Interviewer: A methionine sits among the hydrophobic side chains of this site on ClpS, the ATP-dependent Clp protease adapter protein from Pseudomonadota, and a 71-residue minibinder lies against it.

The target sequence is: MTEVRKIDRAVLVRAADDDERRKSGPDDDGGGDTRKGGADTAIIARPKSKTQRPSLYKVMLLNDDYTPMEFVVHVLERIFGLTNTQAVELMLTVHRRGLAVVGVFSFEVAETKVTQVMDYARRNEHPLQCTMEKE

The starting binder is: SGLTPEEARAEVKRIMRKIIDLFGDFREKKKRIIKDGEFESEEDMRREIRKEDAKMIKQAEPLIKRALALQ

Structure prediction before any mutation:
Amino acid sequence: MTEVRKIDRAVLVRAADDDERRKSGPDDDGGGDTRKGGADTAIIARPKSKTQRPSLYKVMLLNDDYTPMEFVVHVLERIFGLTNTQAVELMLTVHRRGLAVVGVFSFEVAETKVTQVMDYARRNEHPLQCTMEKE
Amino acid sequence: SGLTPEEARAEVKRIMRKIIDLFGDFREKKKRIIKDGEFESEEDMRREIRKEDAKMIKQAEPLIKRALALQ
Repeated sequence: MTEVRKIDRAVLVRAADDDERRKSGPDDDGGGDTRKGGADTAIIARPKSKTQRPSLYKVMLLNDDYTPMEFVVHVLERIFGLTNTQAVELMLTVHRRGLAVVGVFSFEVAETKVTQVMDYARRNEHPLQCTMEKE
Repeated sequence: SGLTPEEARAEVKRIMRKIIDLFGDFREKKKRIIKDGEFESEEDMRREIRKEDAKMIKQAEPLIKRALALQ
């Protein structure tokens, strides 16, 4: 029995489970739109200006001949919170186009995601490359 | 669009099972290429492997697009 079949089946079983977890719902920290008084220092994180447009960064995965497809799916689920179906589709896009944008994030979040992918891949002895660029 | 949420989830599972089987079929093809193939270089062998991956991707894309549309 090959490792690919085992991982693919595990990925399919988890497709419905990750939908709730992938929302990243409390990820408003970057926006600074919290107006909590009371116990917190009441610094208004939301400026009164009409617009605020922080720079955003694309995080991308690059294709290679050596990283197993199931590992890429696992990375997409675990680090980026994609559903199984989304992760498989994006992995196929990476193979077909040579690279794919996984997500768009603030500078600090993008940097964290790239570091997490690179560290995880190297610990598993895979040459998977992850990069970021300004959108 | 006439599916209930439970029917849609069941159809997604069916589609993803087909994709798993497709991955398995192509994995066996690639194993035979590695075992039985006669190549002048490792680069030539990998080029043939990439051709099989391209075929697999072409077959998987409509399946994955349908599964995504149901979610």

How should we read the comparisons?

Designer: All structures and binding effects here are computed, not measured, and may be mistaken. Each round compares one change with the parent, the best design so far.

Interviewer: What does I57V do in the binder's second helix?

Designer: It is predicted to be helpful, and it enters the parent. Isoleucine rests against target H95 and R96, while valine keeps only H95, and binder R46 gains contact with target D65. A smaller hydrophobic side chain may let the helix settle better, though the contacts do not establish that.

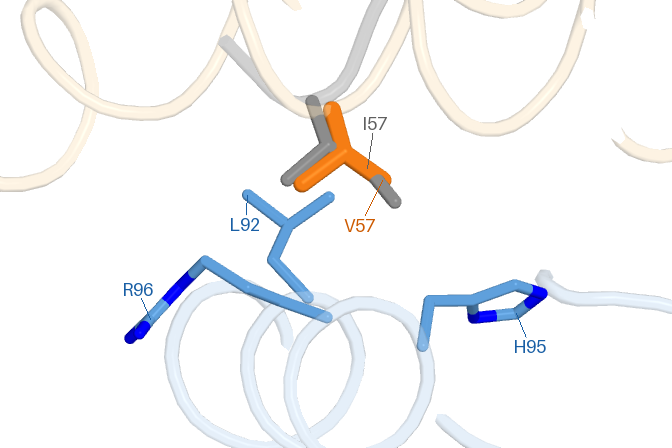
I57V is shown near target L92, H95 and R96, with the old side chain gray, the new one orange and target residues blue. Throughout, dashed lines are the polar contacts of just the one model drawn; the description keeps to bonds found in a majority of the models.

Interviewer: And V12K, in the first helix?

Designer: Predicted affinity decreases sharply. Valine only grazes target T85, yet with lysine the binder has no reliable placement. A long, charged side chain may disturb the binder's own packing, since so slight a contact explains little.

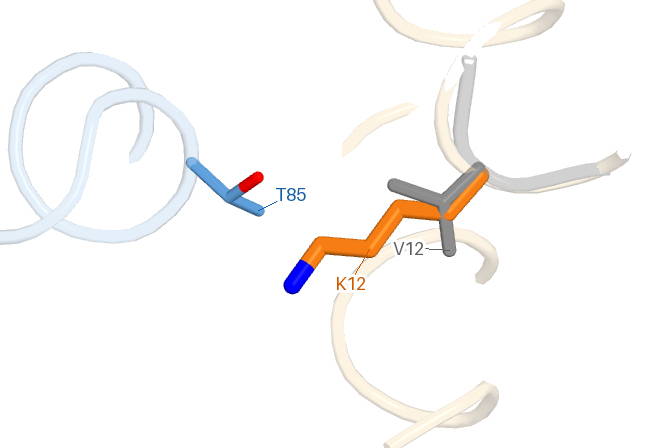
V12K is laid onto the parent's pose beside target T85.

Interviewer: How does L68N fare, late in the second helix?

Designer: It is computed to be very unfavorable. Leucine lies across target T85, Q86 and E89, whereas asparagine just hydrogen-bonds to E89. The binder shifts, making some new contacts, but its R27 loses a salt bridge to target E70 and its R46 leaves target D65 and Y66. A polar bond apparently cannot replace leucine's broad nonpolar surface.

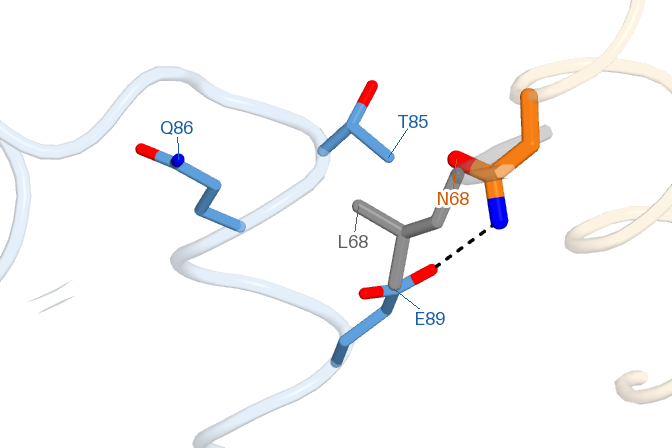
L68N appears with target T85, Q86 and E89.

Interviewer: What about D53R, midway along that helix?

Designer: It is far inferior by the score. Aspartate sits against target M69, and the arginine variant yields no trustworthy complex. Either the extra length or the reversed charge could be responsible.

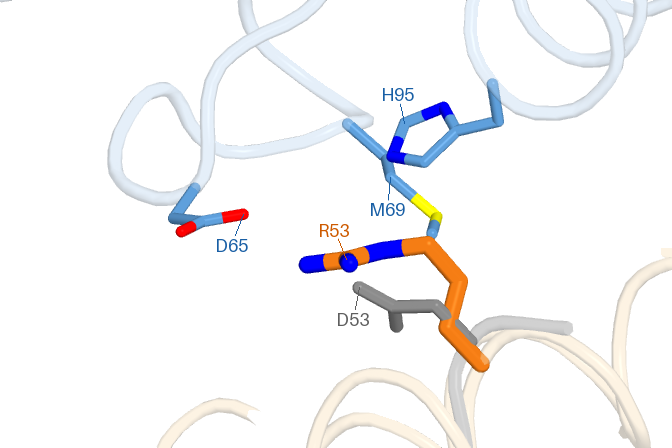
D53R is overlaid on the parent's pose near target D65, M69 and H95.

Interviewer: Earlier in the same helix, what comes of E42W?

Designer: It is predicted to be very harmful. Glutamate only brushes Y66 in a target loop. Tryptophan could in principle stack with that ring, but the binding arrangement becomes uncertain. This edge may prefer a smaller, polar residue.

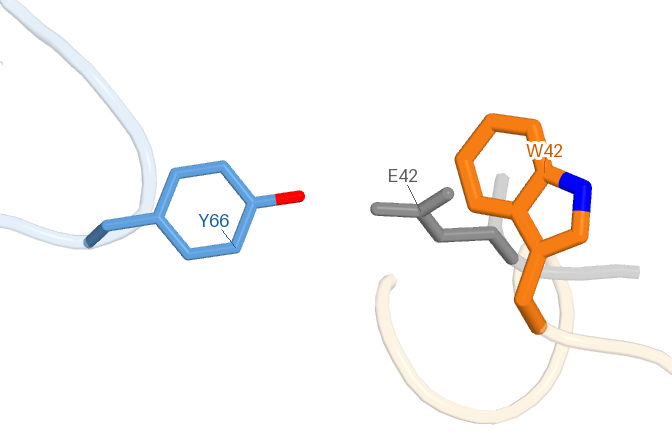
E42W is shown beside target Y66.

Interviewer: And M56V, also in the second helix?

Designer: There is a large decrease in predicted affinity. Methionine reaches target M69 and L92, while valine leaves the binder without a dependable position. Its short, branched side chain probably cannot span the distance to this hydrophobic patch.

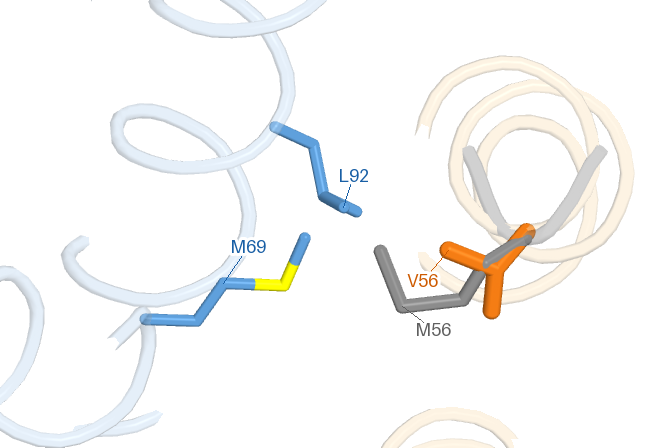
M56V is placed on the parent's pose with target M69 and L92.

Interviewer: R46E reverses a charge on that helix. What follows?

Designer: The reversal is computed to be strongly unfavorable. Arginine lies against target D65 and Y66, and no convincing complex emerges with glutamate. Repulsion from the negative D65 is a likely reason.

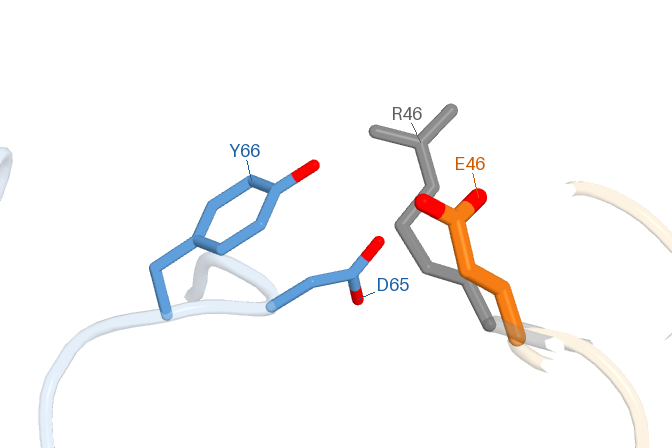
R46E is superimposed on the parent's pose near target D65 and Y66.

Interviewer: What happens with E61A, further along?

Designer: Predicted affinity decreases, plainly but less drastically. Glutamate forms a salt bridge with target R96, whereas alanine makes no lasting contact. The loss of that charge pair probably accounts for the cost.

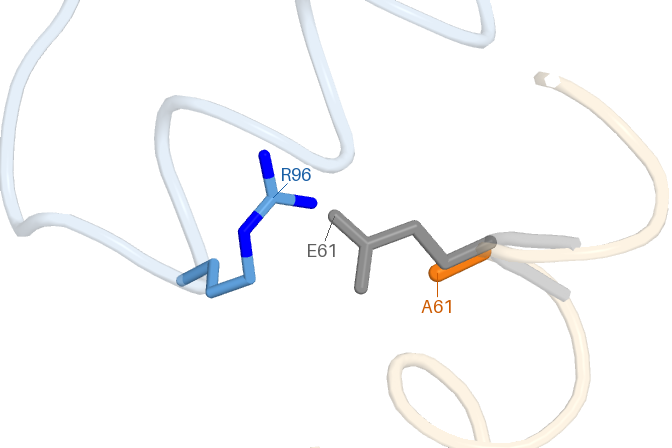
E61A appears opposite target R96.

Interviewer: And Q71Y, at the binder's tail?

Designer: By the score, it is much inferior. Glutamine rests on target T85, but with tyrosine the binder cannot be placed with confidence. A bulky, rigid ring may fit poorly where a slender, flexible amide does fit.

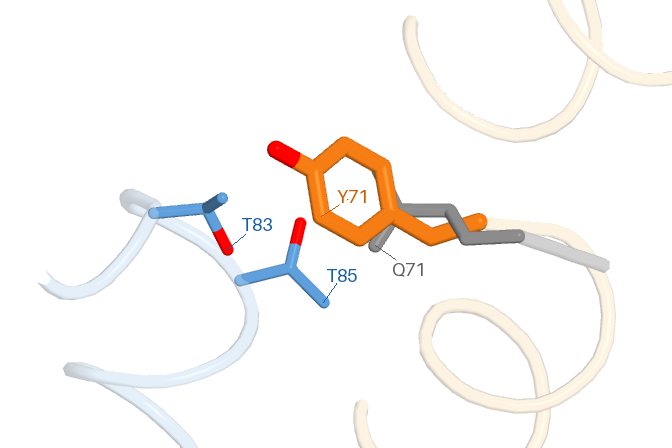
Q71Y is laid onto the parent's pose by target T83 and T85.

Interviewer: Back at binder position 61, what does E61K do?

Designer: It is predicted to be severely harmful. The glutamate that pairs with target R96 is gone, and the complex is poorly defined. Alanine only removes the attraction, while lysine presumably adds repulsion, which would explain its larger penalty.

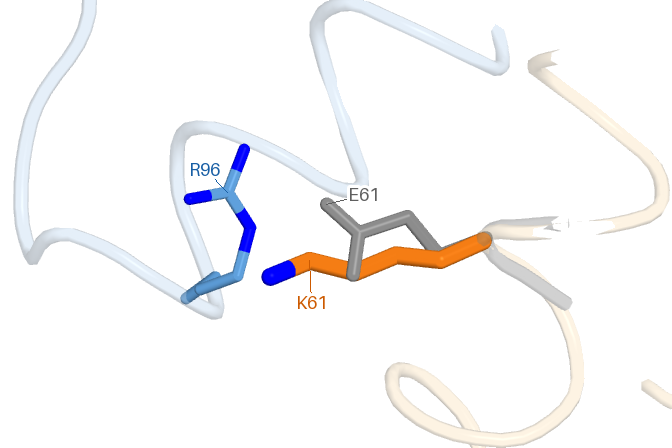
E61K is overlaid on the parent's pose next to target R96.

Interviewer: How about K18M, in the first helix?

Designer: It is predicted to be harmless, with no clear gain, so the parent keeps lysine. Neither side chain stays in touch with the target, which probably explains why removing this charge matters so little.

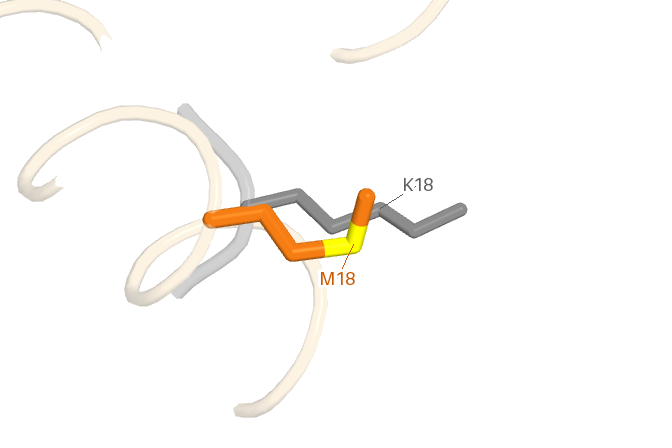
K18M is shown with no target residue close enough to draw.

Interviewer: What does F23I do on that helix?

Designer: Predicted affinity decreases steeply. Phenylalanine presses on target V88, M91 and L92, while isoleucine only skims M69, V88 and M91. Binder F26 gains contact with target M69, and binder D53 trades M69 for a hydrogen bond to target H95. However, binder A60 and I64 both lose target L92. Isoleucine is hydrophobic too, so its shape seems to be the problem.

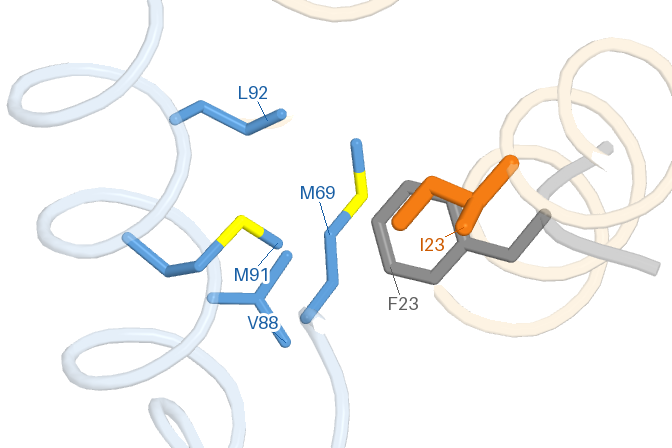
F23I is shown among target M69, V88, M91 and L92.

Interviewer: Returning to the second helix, what about V57E?

Designer: That change is computed to be highly unfavorable. Valine sits against target H95, and glutamate gives no credible binding mode. Partly burying a carboxylate may cost more than the nearby target R96 can repay.

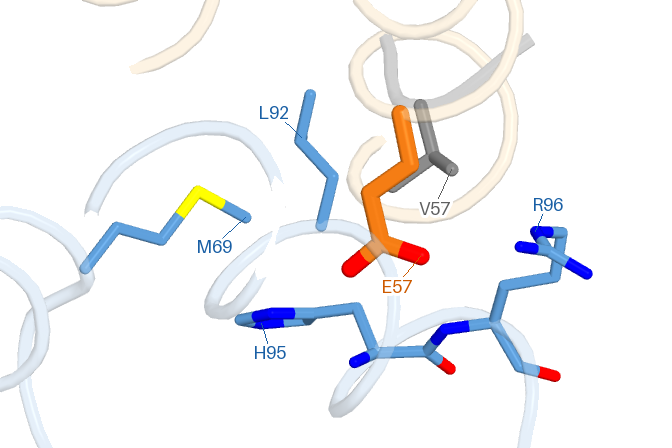
V57E is placed on the parent's pose near target M69, L92, H95 and R96.

Interviewer: And M16G, in the first helix?

Designer: It is inferior by the score, and by a wide margin. Methionine covers target T85 and V88, and without it the binder's placement is uncertain. Glycine has no side chain to fill that space and may also loosen the helix.

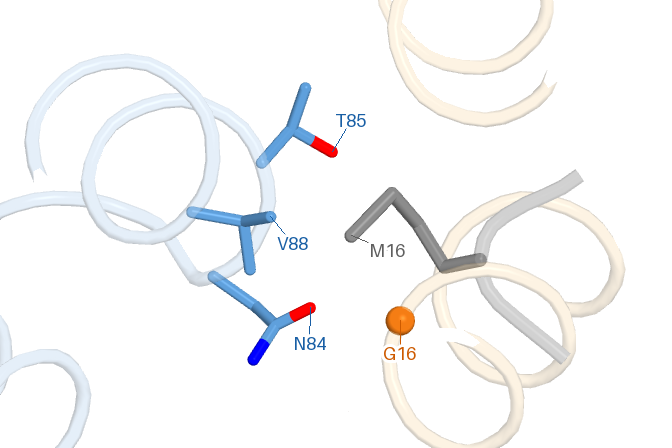
M16G appears with target N84, T85 and V88.

Interviewer: How does V57D compare with the parent?

Designer: It is predicted to be very harmful. Valine's contact with target H95 again gives way to an unresolved complex. Acids of both lengths fare badly, which points to charge more than reach.

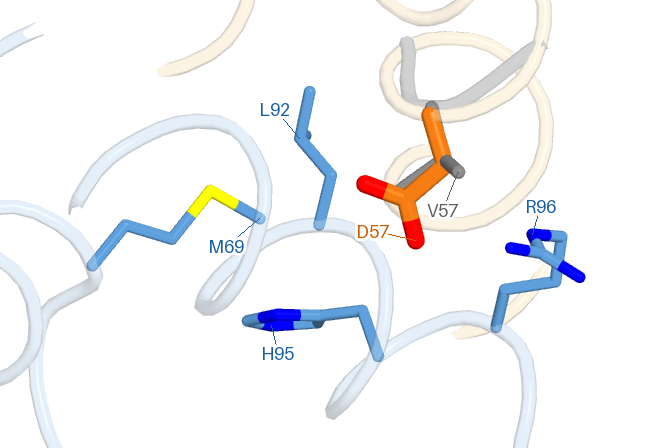
V57D is laid onto the parent's pose beside target M69, L92, H95 and R96.

Interviewer: What comes of F23M?

Designer: Predicted affinity increases greatly, and F23M joins I57V in the parent. Where phenylalanine meets target V88, M91 and L92, methionine nestles against M69 and M91. Binder F26 also reaches M69, and binder D53 leaves it to hydrogen-bond with target H95. Those neighboring adjustments occur with F23I too, so they cannot alone explain the gain. More likely, the flexible, unbranched chain fits the target's methionines while letting binder A60 and I64 stay on L92.

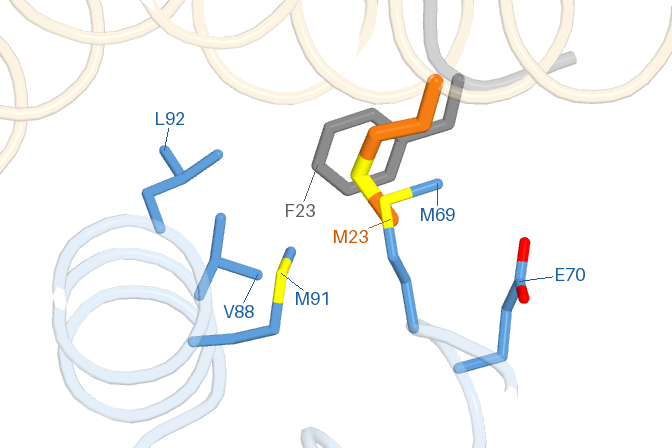
F23M is shown among target M69, E70, V88, M91 and L92.

Interviewer: One helical turn earlier, what does I20Y do?

Designer: It is computed to be favorable and is carried forward. Isoleucine has no consistent contact with the target, but tyrosine lies against target N84 and V88 and hydrogen-bonds to N84. Its longer ring and polar tip seem to suit a spot where nonpolar and polar surfaces meet.

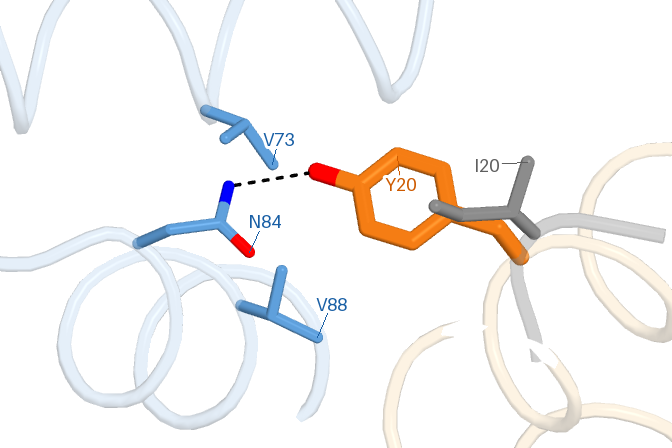
I20Y appears near target V73, N84 and V88.

Interviewer: And V57K, in this parent?

Designer: The score puts it as far inferior. Valine now leans on target R96, and lysine leaves no reliable arrangement. Repulsion from R96 could contribute, but since both acids also fare badly, the simpler inference is that this position needs an uncharged, compact side chain.

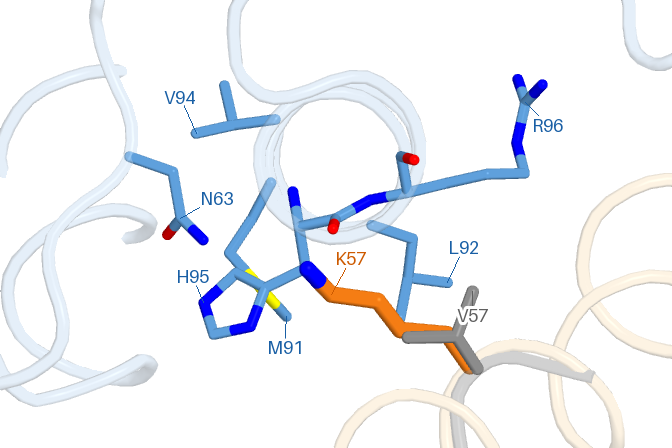
V57K is overlaid on the parent's pose with target residues including L92, H95 and R96.

Interviewer: What about R50H, in the second helix?

Designer: Predicted affinity is about unchanged, so arginine stays. Its salt bridge with target D65 is replaced by a hydrogen bond and close contact from histidine, while binder R46 stops resting on D65. The gains and losses may roughly cancel.

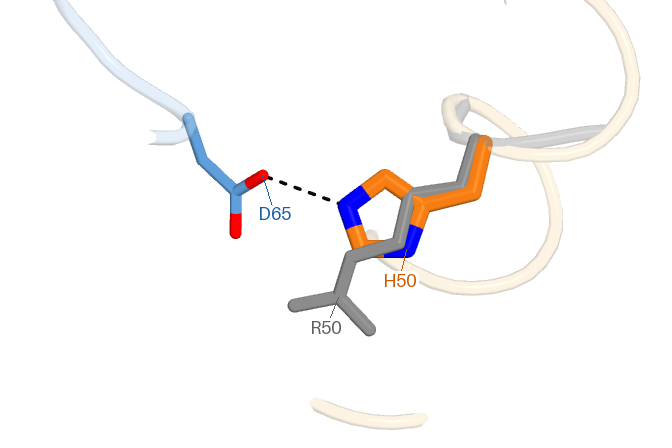
R50H is shown by target D65, with the parent laid onto the new pose.

Interviewer: Which design ranks highest overall?

Designer: The one carrying I57V, F23M and I20Y. It is far superior to the start by the score, and its interface is predicted with confidence.

Its sequence is: SGLTPEEARAEVKRIMRKIYDLMGDFREKKKRIIKDGEFESEEDMRREIRKEDAKMVKQAEPLIKRALALQ

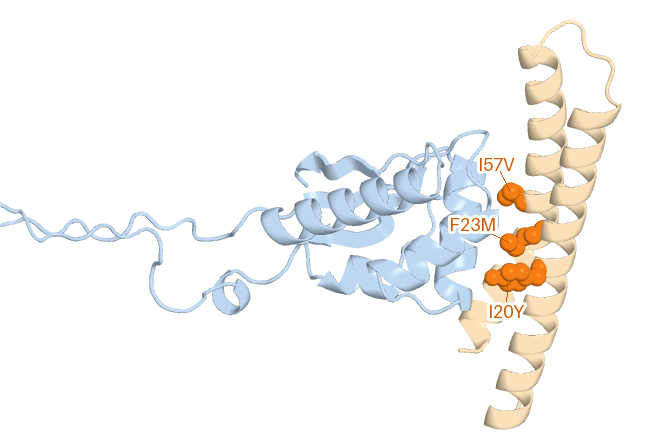
The whole final complex shows the target in pale blue and the binder in pale orange, with the side chains from I20Y, F23M and I57V as orange spheres.

Interviewer: So what does this target want from a binder?

Designer: The predictions favor a well-fitted hydrophobic center. Flexible binder methionines at 16, 23 and 56 together cover target T85, V88, M69, M91 and L92. Binder L68 extends that surface, as do F26, A60 and I64, though those are not varied here. Position 57 does best with a small nonpolar valine near target H95 and R96, and position 20 with a tyrosine that reaches target N84.

Around that center, they favor matched polar partners: binder E61 opposite target R96, D53 beside target H95, and R46 at target D65 and Y66, with arginine or histidine at 50 also meeting D65. On the binder, they argue against charge at 57, lysine at 12, reversed charges at 46, 53 and 61, large rings at 42 and 71, isoleucine at 23, shortened side chains at 16 and 56, and a polar replacement at 68.